Student: The target is an AMP-binding enzyme from Actinomycetes, and the sequence may be only one domain of it.
Target sequence: MIIRGGENIYPKEIEDVLVGDPAVLEAAVIGVPDETWGEVVVAYVQPRPGRTVDPTALRELCAHSLTGFKRPTAFFVVEALAKNAVGKIDKVSLRAAHAELSARS
Starting binder, a nanobody numbered straight along its chain: QVQLVESGGGLVQAGGSLRLSCAASRSDFIVLLMGWYRQAPGKQRELVADINRKGSTNYADSVKGRFTIARDNAKNTAYLQMNSLKPEDTAVYYCNAFLRGRDYLILWGQGTQVTVSS

Structure prediction before any mutation:
């Protein structure tokens, strides 16, 4: 659960919208710290092999399917999403990697 | 689509030097962060060095004073100068880049073998 401006946001609702794009293999939606909103929503998206993900198309899909405060503020296209020991996307590691990336970039 | 083009690497005797390079294939992306990770057989991939757009560098303790990372913003290219190489530096070295176009892109190179013989 992500809390943005006091509103509850459930990553799976957004992930289900994103995987509706035929170019998307998997998506991981996380909350990241924001000075204004407490948290904001970002999406990490892995394309299917040989496919290219278009973030403009993903933004349009989110605009059609989701209330504005639930929409990701940024999309990160990655080659792979790390998995934990049980084979699920490791969002703990993803949030830590995002924080480190933001601090360094 | 943008790719990372890696070069350098190979076999060198201990005490020797090598220079790796990594270039983003398109100039319409901004390289926010670029660097190298390495992975030896049976070990996890570890950060070696990176450099951000402002030129701020970060090095693993094991390579400080021996390796130098630099970037050429005009060519969207980073260079890793590896001096005083040791057998424990033997690994596959992977370029990694964080790019910004319309949105964000995180890329890995295919990897370059570096082998340091004693």
């Amino acid at each position: 659960m992500i809390i943005r401006g006091g509103e509850n946001i459930y990553p799976k609702e957004i992930e289900d919208v994103l995987v509706g794009d035929p170019a998307v293999l998997e998506a991981a939606v996380i909350g990241v710290p924001d000075e204004t909103w407490g948290e904001v929503v970002v999406a990490y998206v892995q394309p299917r092999p040989g496919r290219t993900v278009d973030p403009t198309a993903l933004r349009e899909l989110c605009a059609h399917s989701l209330t504005g405060f639930k929409r990701p503020t940024a999309f990160f296209v990655v080659e792979a999403l790390a998995k934990n020991a049980v084979g699920k996307i490791d969002k703990v590691s993803l949030r830590a990697a995002h924080a480190e990336l933001s601090a360094r970039s | 689509q943008v790719q990372l083009v890696e070069s350098g690497g190979g076999l060198v005797q201990a005490g020797g030097s090598l220079r790796l390079s990594c270039a983003a294939s398109r100039s319409d992306f901004i390289v926010l962060l670029m660097g190298w990770y390495r992975q030896a057989p049976g070990k996890q991939r570890e950060l070696v060095a990176d450099i951000n757009r402002k030129g701020s560098t970060n090095y693993a303790d094991s390579v400080k004073g021996r390796f130098t990372i630099a970037r050429d913003n005009a060519k969207n290219t980073a260079y890793l100068q590896m001096n005083s190489l040791k057998p424990e530096d033997t690994a596959v070295y992977y370029c990694n880049a964080f790019l910004r176009g319309r949105d964000y892109l995180i890329l890995w190179g295919q990897g370059t073998q570096v082998t340091v013989s004693s």

Tutor: All structures and effects here are computed, each effect being judged from how the modelled interface looks, and none has been measured.

Student: Take the Y104N mutant first. Tyr104 sits in the binder's third CDR loop, where its side chain lies against the target's Ala74 and Phe76, and its backbone hydrogen-bonds with the backbone of Phe75 and Val77. What does Y104N do to affinity for the target?

Tutor: It is predicted to reduce it, by a large margin, so the starting sequence remains the working design. The model no longer settles on a dependable arrangement of the two chains, so no contacts can be read for Asn104. A likely reason is that a small polar side chain is a poor replacement for a broad aromatic ring against Ala74 and Phe76.

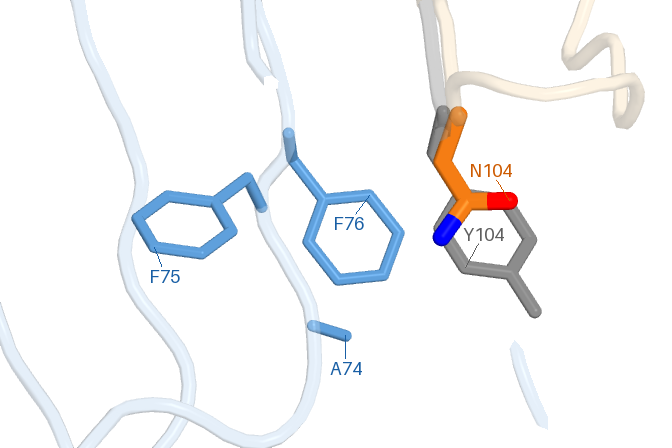
Close-up of Y104N, with the old side chain in gray, the new one in orange and the target's Ala74, Phe75 and Phe76 in blue. Throughout, dashed lines are the polar contacts of just the one model drawn; the text goes by what most predictions agree on, which may be fewer bonds.

Student: Next is a triple mutant, L33I + N58K + F98L. Leu33, in the first CDR loop, rests on the target's Arg104. Asn58, in the second, only grazes Arg104. Phe98, in the third, covers Phe76, Leu101 and Ser105. How would L33I + N58K + F98L change the binder's engagement with the target?

Tutor: The prediction is that it strengthens engagement, and all three mutations enter the working design. Ile33 now touches Ser105 as well as Arg104, and the binder's Leu32 gains contact with Ser105. Lys58 comes lightly near the target's Glu100 and Arg104, while Leu98 keeps only Phe76. Lysine's positive charge could suit Glu100, but the three mutations came together, so none can be given the credit.

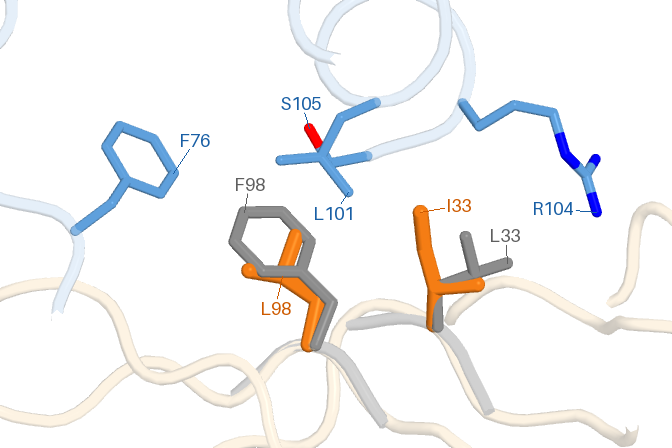
Close-up of L33I and F98L, with the target's Phe76, Leu101, Arg104 and Ser105.

Student: Back to Tyr104, which still lies on Ala74 and Phe76 and still pairs through its backbone with Phe75 and Val77. Would the Y104D variant hurt the binder's grip on the target?

Tutor: Yes, it is predicted to weaken binding severely, and the working design keeps its tyrosine. Again the model offers no trustworthy placement, so Asp104 has no contacts to compare. Aspartate is small and charged, which probably suits the nonpolar surface of Ala74 and Phe76 badly.

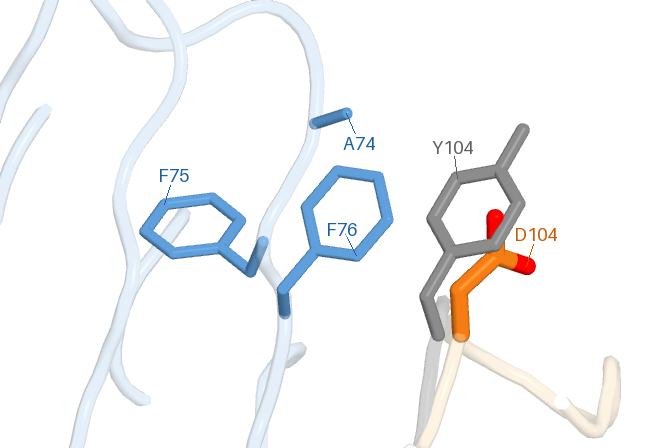
Close-up of Y104D, laid onto the earlier design's pose, with the target's Ala74, Phe75 and Phe76.

Student: The neighboring residue, Leu105, also belongs to the third CDR loop, and its side chain sits against the target's Val77. What does L105V do to affinity for the target?

Tutor: The model expects it to reduce affinity, a plain loss rather than a collapse, so Leu105 stays. Val105 has only slight contact with Val77. Valine is smaller than leucine, so it probably covers less of this nonpolar spot.

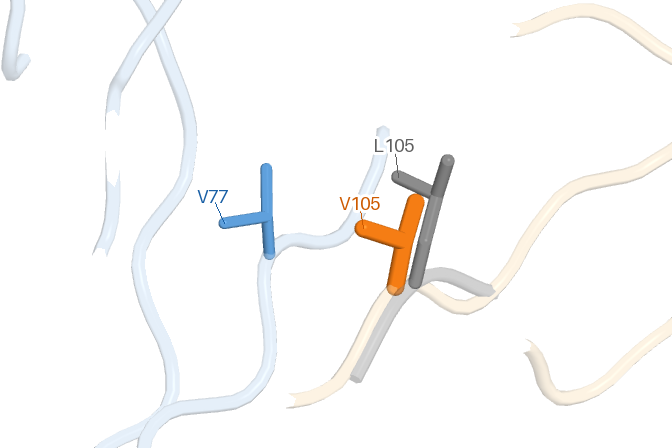
Close-up of L105V, with the target's Val77.

Student: Now a gentler mutation at Tyr104, one that keeps the ring lying on Ala74 and Phe76 and removes only the hydroxyl. How would Y104F change the binder's engagement with the target?

Tutor: It is predicted to weaken engagement, though far less than asparagine or aspartate did, and the working design is unchanged. Phe104 keeps every listed contact: the packing against Ala74 and Phe76 and the backbone bonds with Phe75 and Val77. The contacts therefore don't show what the hydroxyl was contributing.

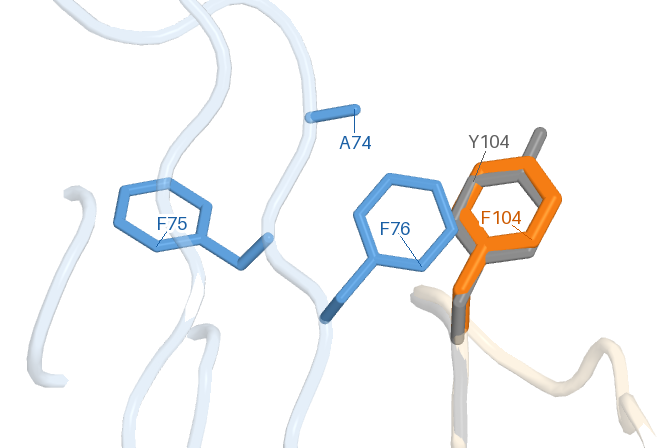
Close-up of Y104F, with the target's Ala74, Phe75 and Phe76.

Student: At Leu105, which rests on Val77, isoleucine has the same number of carbons as leucine but a different shape. Would the L105I variant hurt the binder's grip on the target?

Tutor: No, binding should hold steady according to the prediction. With no gain to carry forward, Leu105 remains. Ile105 touches Val77 only lightly, much as valine did, so that contact alone doesn't separate the two mutants. Size may: isoleucine is as large as leucine, and valine is smaller.

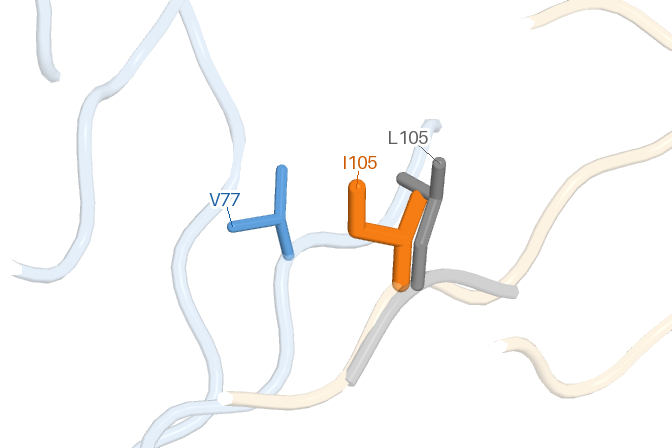
Close-up of L105I, with the target's Val77.

Student: Ser56, in the second CDR loop, hydrogen-bonds to the target's Arg104. What does S56K do to affinity for the target?

Tutor: The prediction is that it leaves affinity about where it was, and the working design keeps Ser56. Lys56 makes only faint contact with Arg104, and the hydrogen bond is gone. Lysine and arginine are both positively charged, so a penalty would have been unsurprising; the contacts don't explain why none appears.

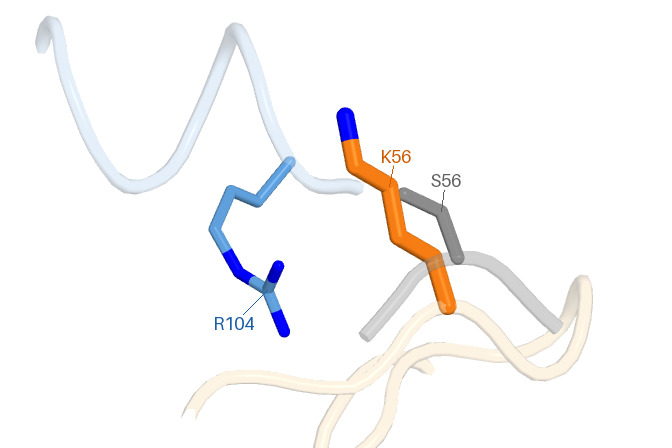
Close-up of S56K, with the target's Arg104.

Student: Asp103, in the third CDR loop, looks busy. It forms a salt bridge with the target's Arg59, its side chain hydrogen-bonds to the backbone of Phe75, and it lies against Pro55 and Phe75. How would D103G change the binder's engagement with the target?

Tutor: It is predicted to leave engagement essentially unchanged, and Asp103 stays in the working design. Gly103 has no side chain to make the salt bridge or the hydrogen bond, and it only brushes Pro55 and Phe75. The contacts don't account for this tolerance. It is a reminder that a long list of contacts doesn't prove a residue is essential.

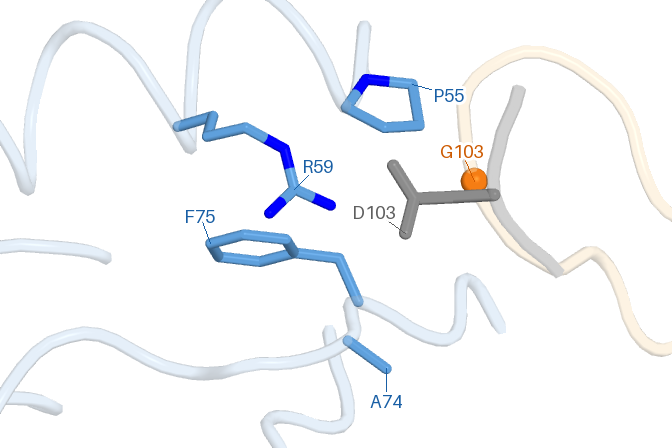
Close-up of D103G, with the target's Pro55, Arg59, Ala74 and Phe75.

Student: Gly101 is in the same loop but has no lasting contact with the target. Would the G101S variant hurt the binder's grip on the target?

Tutor: No, it is predicted to improve it, and Ser101 joins the working design. Yet Ser101 has no lasting contact with the target either. Any benefit would have to be indirect, and the contacts don't reveal how it arises.

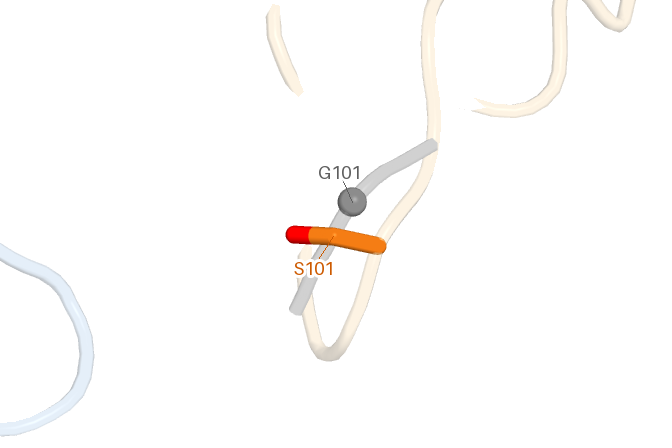
Close-up of G101S, with no target residue near enough to be drawn.

Student: Asp50, in the second CDR loop, forms a salt bridge with the target's Arg104. What does D50R do to affinity for the target?

Tutor: It is expected to reduce it drastically, so Asp50 is kept. The modelled complex loses its reliable arrangement, leaving no contacts to read for Arg50. The mutation replaces a negative charge with a positive one facing Arg104, so attraction probably gives way to repulsion.

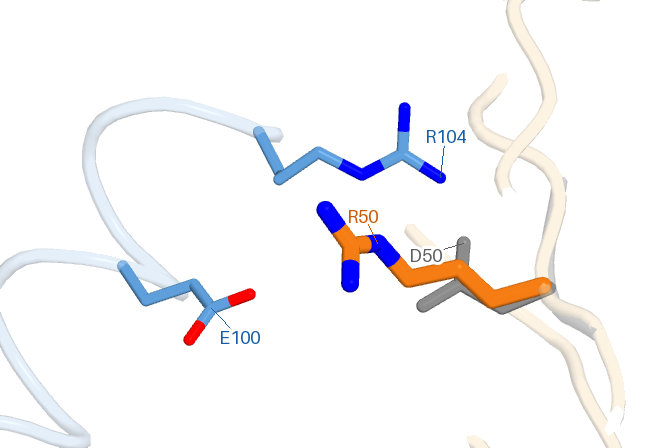
Close-up of D50R, laid onto the earlier design's pose, with the target's Glu100 and Arg104.

Student: Perhaps a side chain without a full charge could take the place of Asp50 and its salt bridge to Arg104. How would D50Y change the binder's engagement with the target?

Tutor: The prediction is that it weakens engagement just as heavily, and the working design again keeps Asp50. Tyr50 has no dependable placement either. Tyrosine wouldn't repel Arg104 as arginine would, but it can't form the salt bridge. Together the two mutants suggest that the negative charge itself matters here.

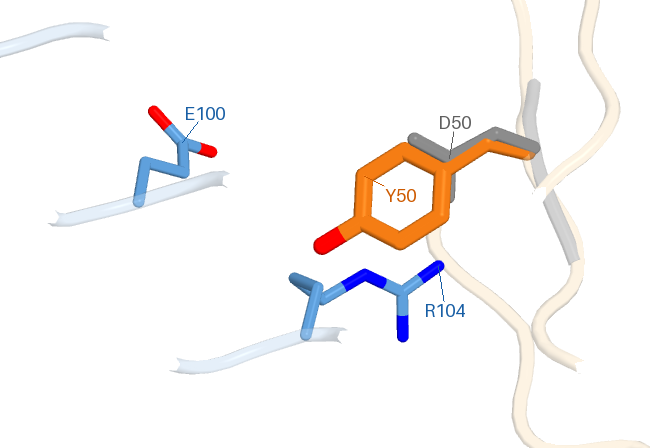
Close-up of D50Y, laid onto the earlier design's pose, with the target's Glu100 and Arg104.

Student: Another triple mutant is I33L + K54D + L105I. Ile33 rests on Arg104 and Ser105, Lys54 in the second CDR loop has no lasting target contact, and Leu105 sits on Val77. Would the I33L + K54D + L105I variant hurt the binder's grip on the target?

Tutor: Yes, it is predicted to weaken binding by a large margin, and none of the three is carried forward. The model finds no arrangement it can stand behind, so the new contacts are unknown. L105I alone was predicted to be neutral, though that was before Ser101 came in. I33L and K54D have not been tried alone, so the blame can't be assigned.

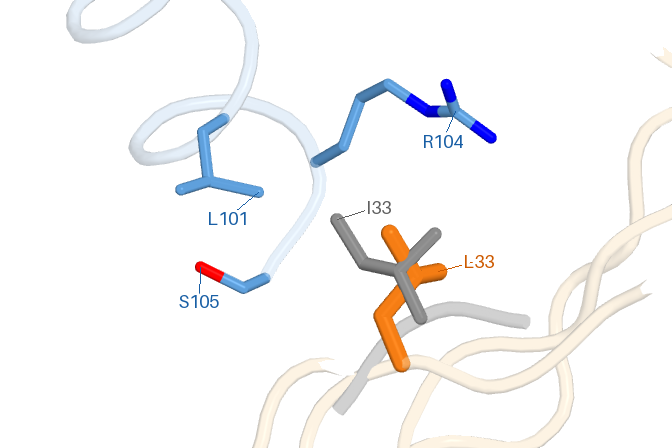
Close-up of I33L, with the target's Leu101, Arg104 and Ser105.

Student: Thr57, in the second CDR loop, has slight contact with Arg104. What does T57V do to affinity for the target?

Tutor: It is predicted to leave it alone, and Thr57 stays. Val57 touches Arg104 just as lightly. The two side chains are similar in size, and threonine's hydroxyl probably does little for binding here.

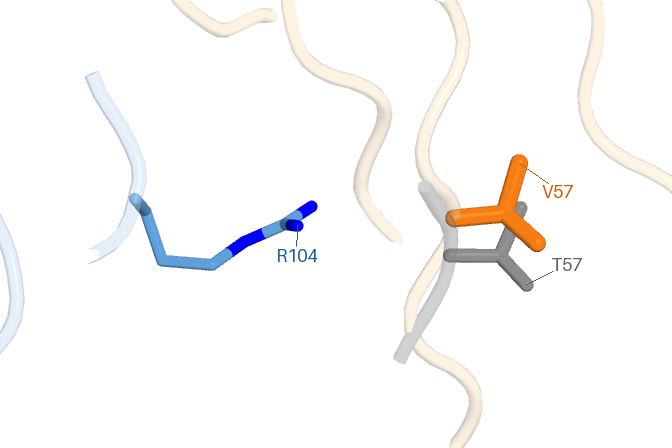
Close-up of T57V, with the target's Arg104.

Student: Ile33, resting on Arg104 and Ser105, could also be trimmed slightly. How would I33V change the binder's engagement with the target?

Tutor: It is predicted to weaken engagement, so Ile33 remains in the working design. Val33 still touches both Arg104 and Ser105, so the list of contacts doesn't register a difference. Valine is one carbon smaller, and the likely cost is a less complete fit.

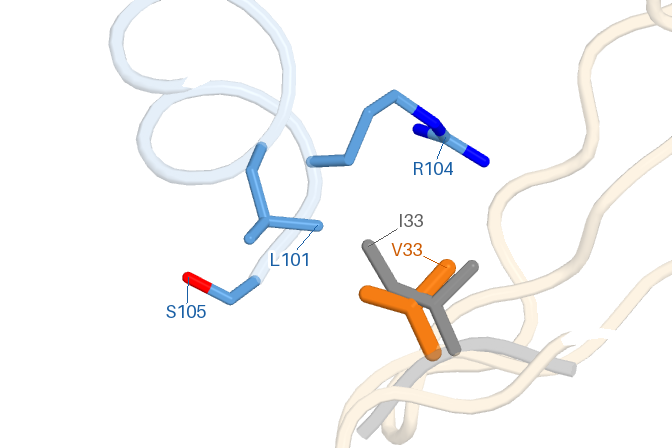
Close-up of I33V, with the target's Leu101, Arg104 and Ser105.

Student: Leu105 lies against Val77, and so far only valine and isoleucine have been tried there. Would the L105F variant hurt the binder's grip on the target?

Tutor: No, the model expects it to improve it, and Phe105 enters the working design. Phe105 keeps contact with Val77 and adds the target's Pro55. The larger aromatic side chain probably covers more nonpolar surface, in line with the loss seen for the smaller valine.

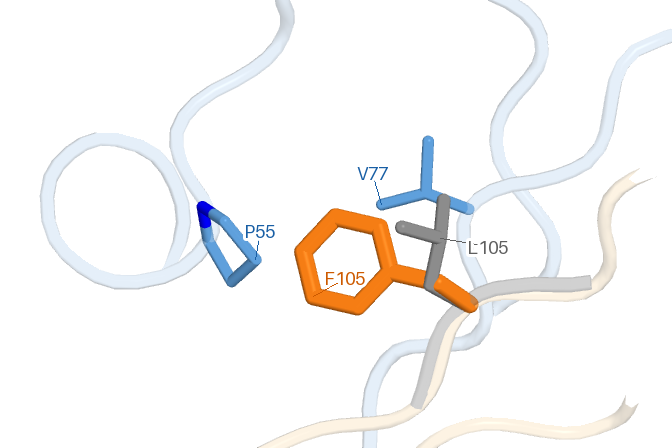
Close-up of L105F, with the target's Pro55 and Val77.

Student: With Ser101 and Phe105 now in place, Y104F can be asked again. Tyr104 has the same contacts as before: Ala74 and Phe76 through its side chain, Phe75 and Val77 through its backbone. What does Y104F do to affinity for the target this time?

Tutor: It is predicted to leave it about the same, so Tyr104 stays. Phe104 again keeps all those contacts, while the hydrogen bond from the binder's Gln1 to the target's Thr52 disappears. The earlier loss doesn't recur, so the hydroxyl's value seems to depend on the surrounding sequence, though the contacts don't show why.

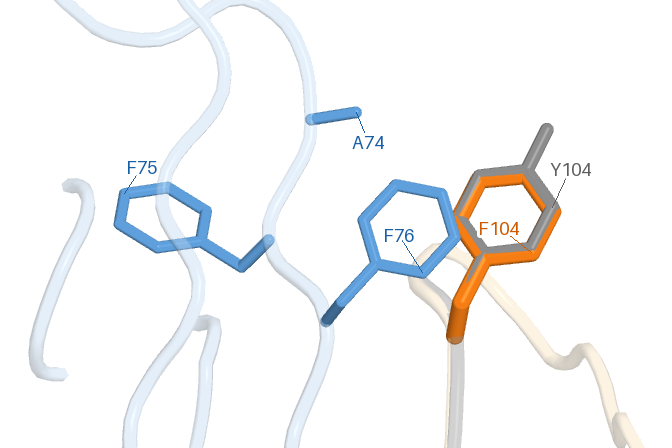
Close-up of Y104F, with the target's Ala74, Phe75 and Phe76.

Student: Which design is the overall best, then?

Tutor: The one that took in Phe105. It carries L33I + N58K + F98L + G101S + L105F and is predicted to bind far better than the start.
Final sequence: QVQLVESGGGLVQAGGSLRLSCAASRSDFIVLIMGWYRQAPGKQRELVADINRKGSTKYADSVKGRFTIARDNAKNTAYLQMNSLKPEDTAVYYCNALLRSRDYFILWGQGTQVTVSS

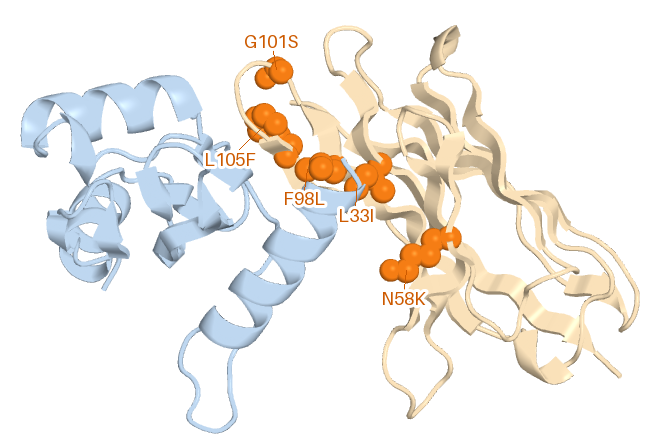
The whole final complex, with the target in pale blue, the binder in pale orange and the side chains that differ from the start as orange spheres.

Student: What does this target want from a binder?

Tutor: The predictions favor a negative charge at position 50, facing the target's Arg104; both arginine and tyrosine there were ruinous. At 104 they favor an aromatic ring over Ala74 and Phe76. Tyrosine is the safer choice, since phenylalanine cost something in one background and nothing in another, and small polar or charged residues are to be avoided. At 105 they favor a large nonpolar side chain over Val77 and Pro55: phenylalanine is best, leucine and isoleucine come out level, and valine falls short. At 33, isoleucine is preferred to valine beside Arg104 and Ser105, while leucine was compared only within triple mutants.

Lys58 and Leu98 arrived together with Ile33, so their separate worth is unknown, although the final model does show Lys58 in a salt bridge with Glu100. Ser101 helps for reasons the contacts don't show. Positions 56, 57 and 103 each tolerated the one mutation tried, so their contacts look less critical than those at 50 and 104.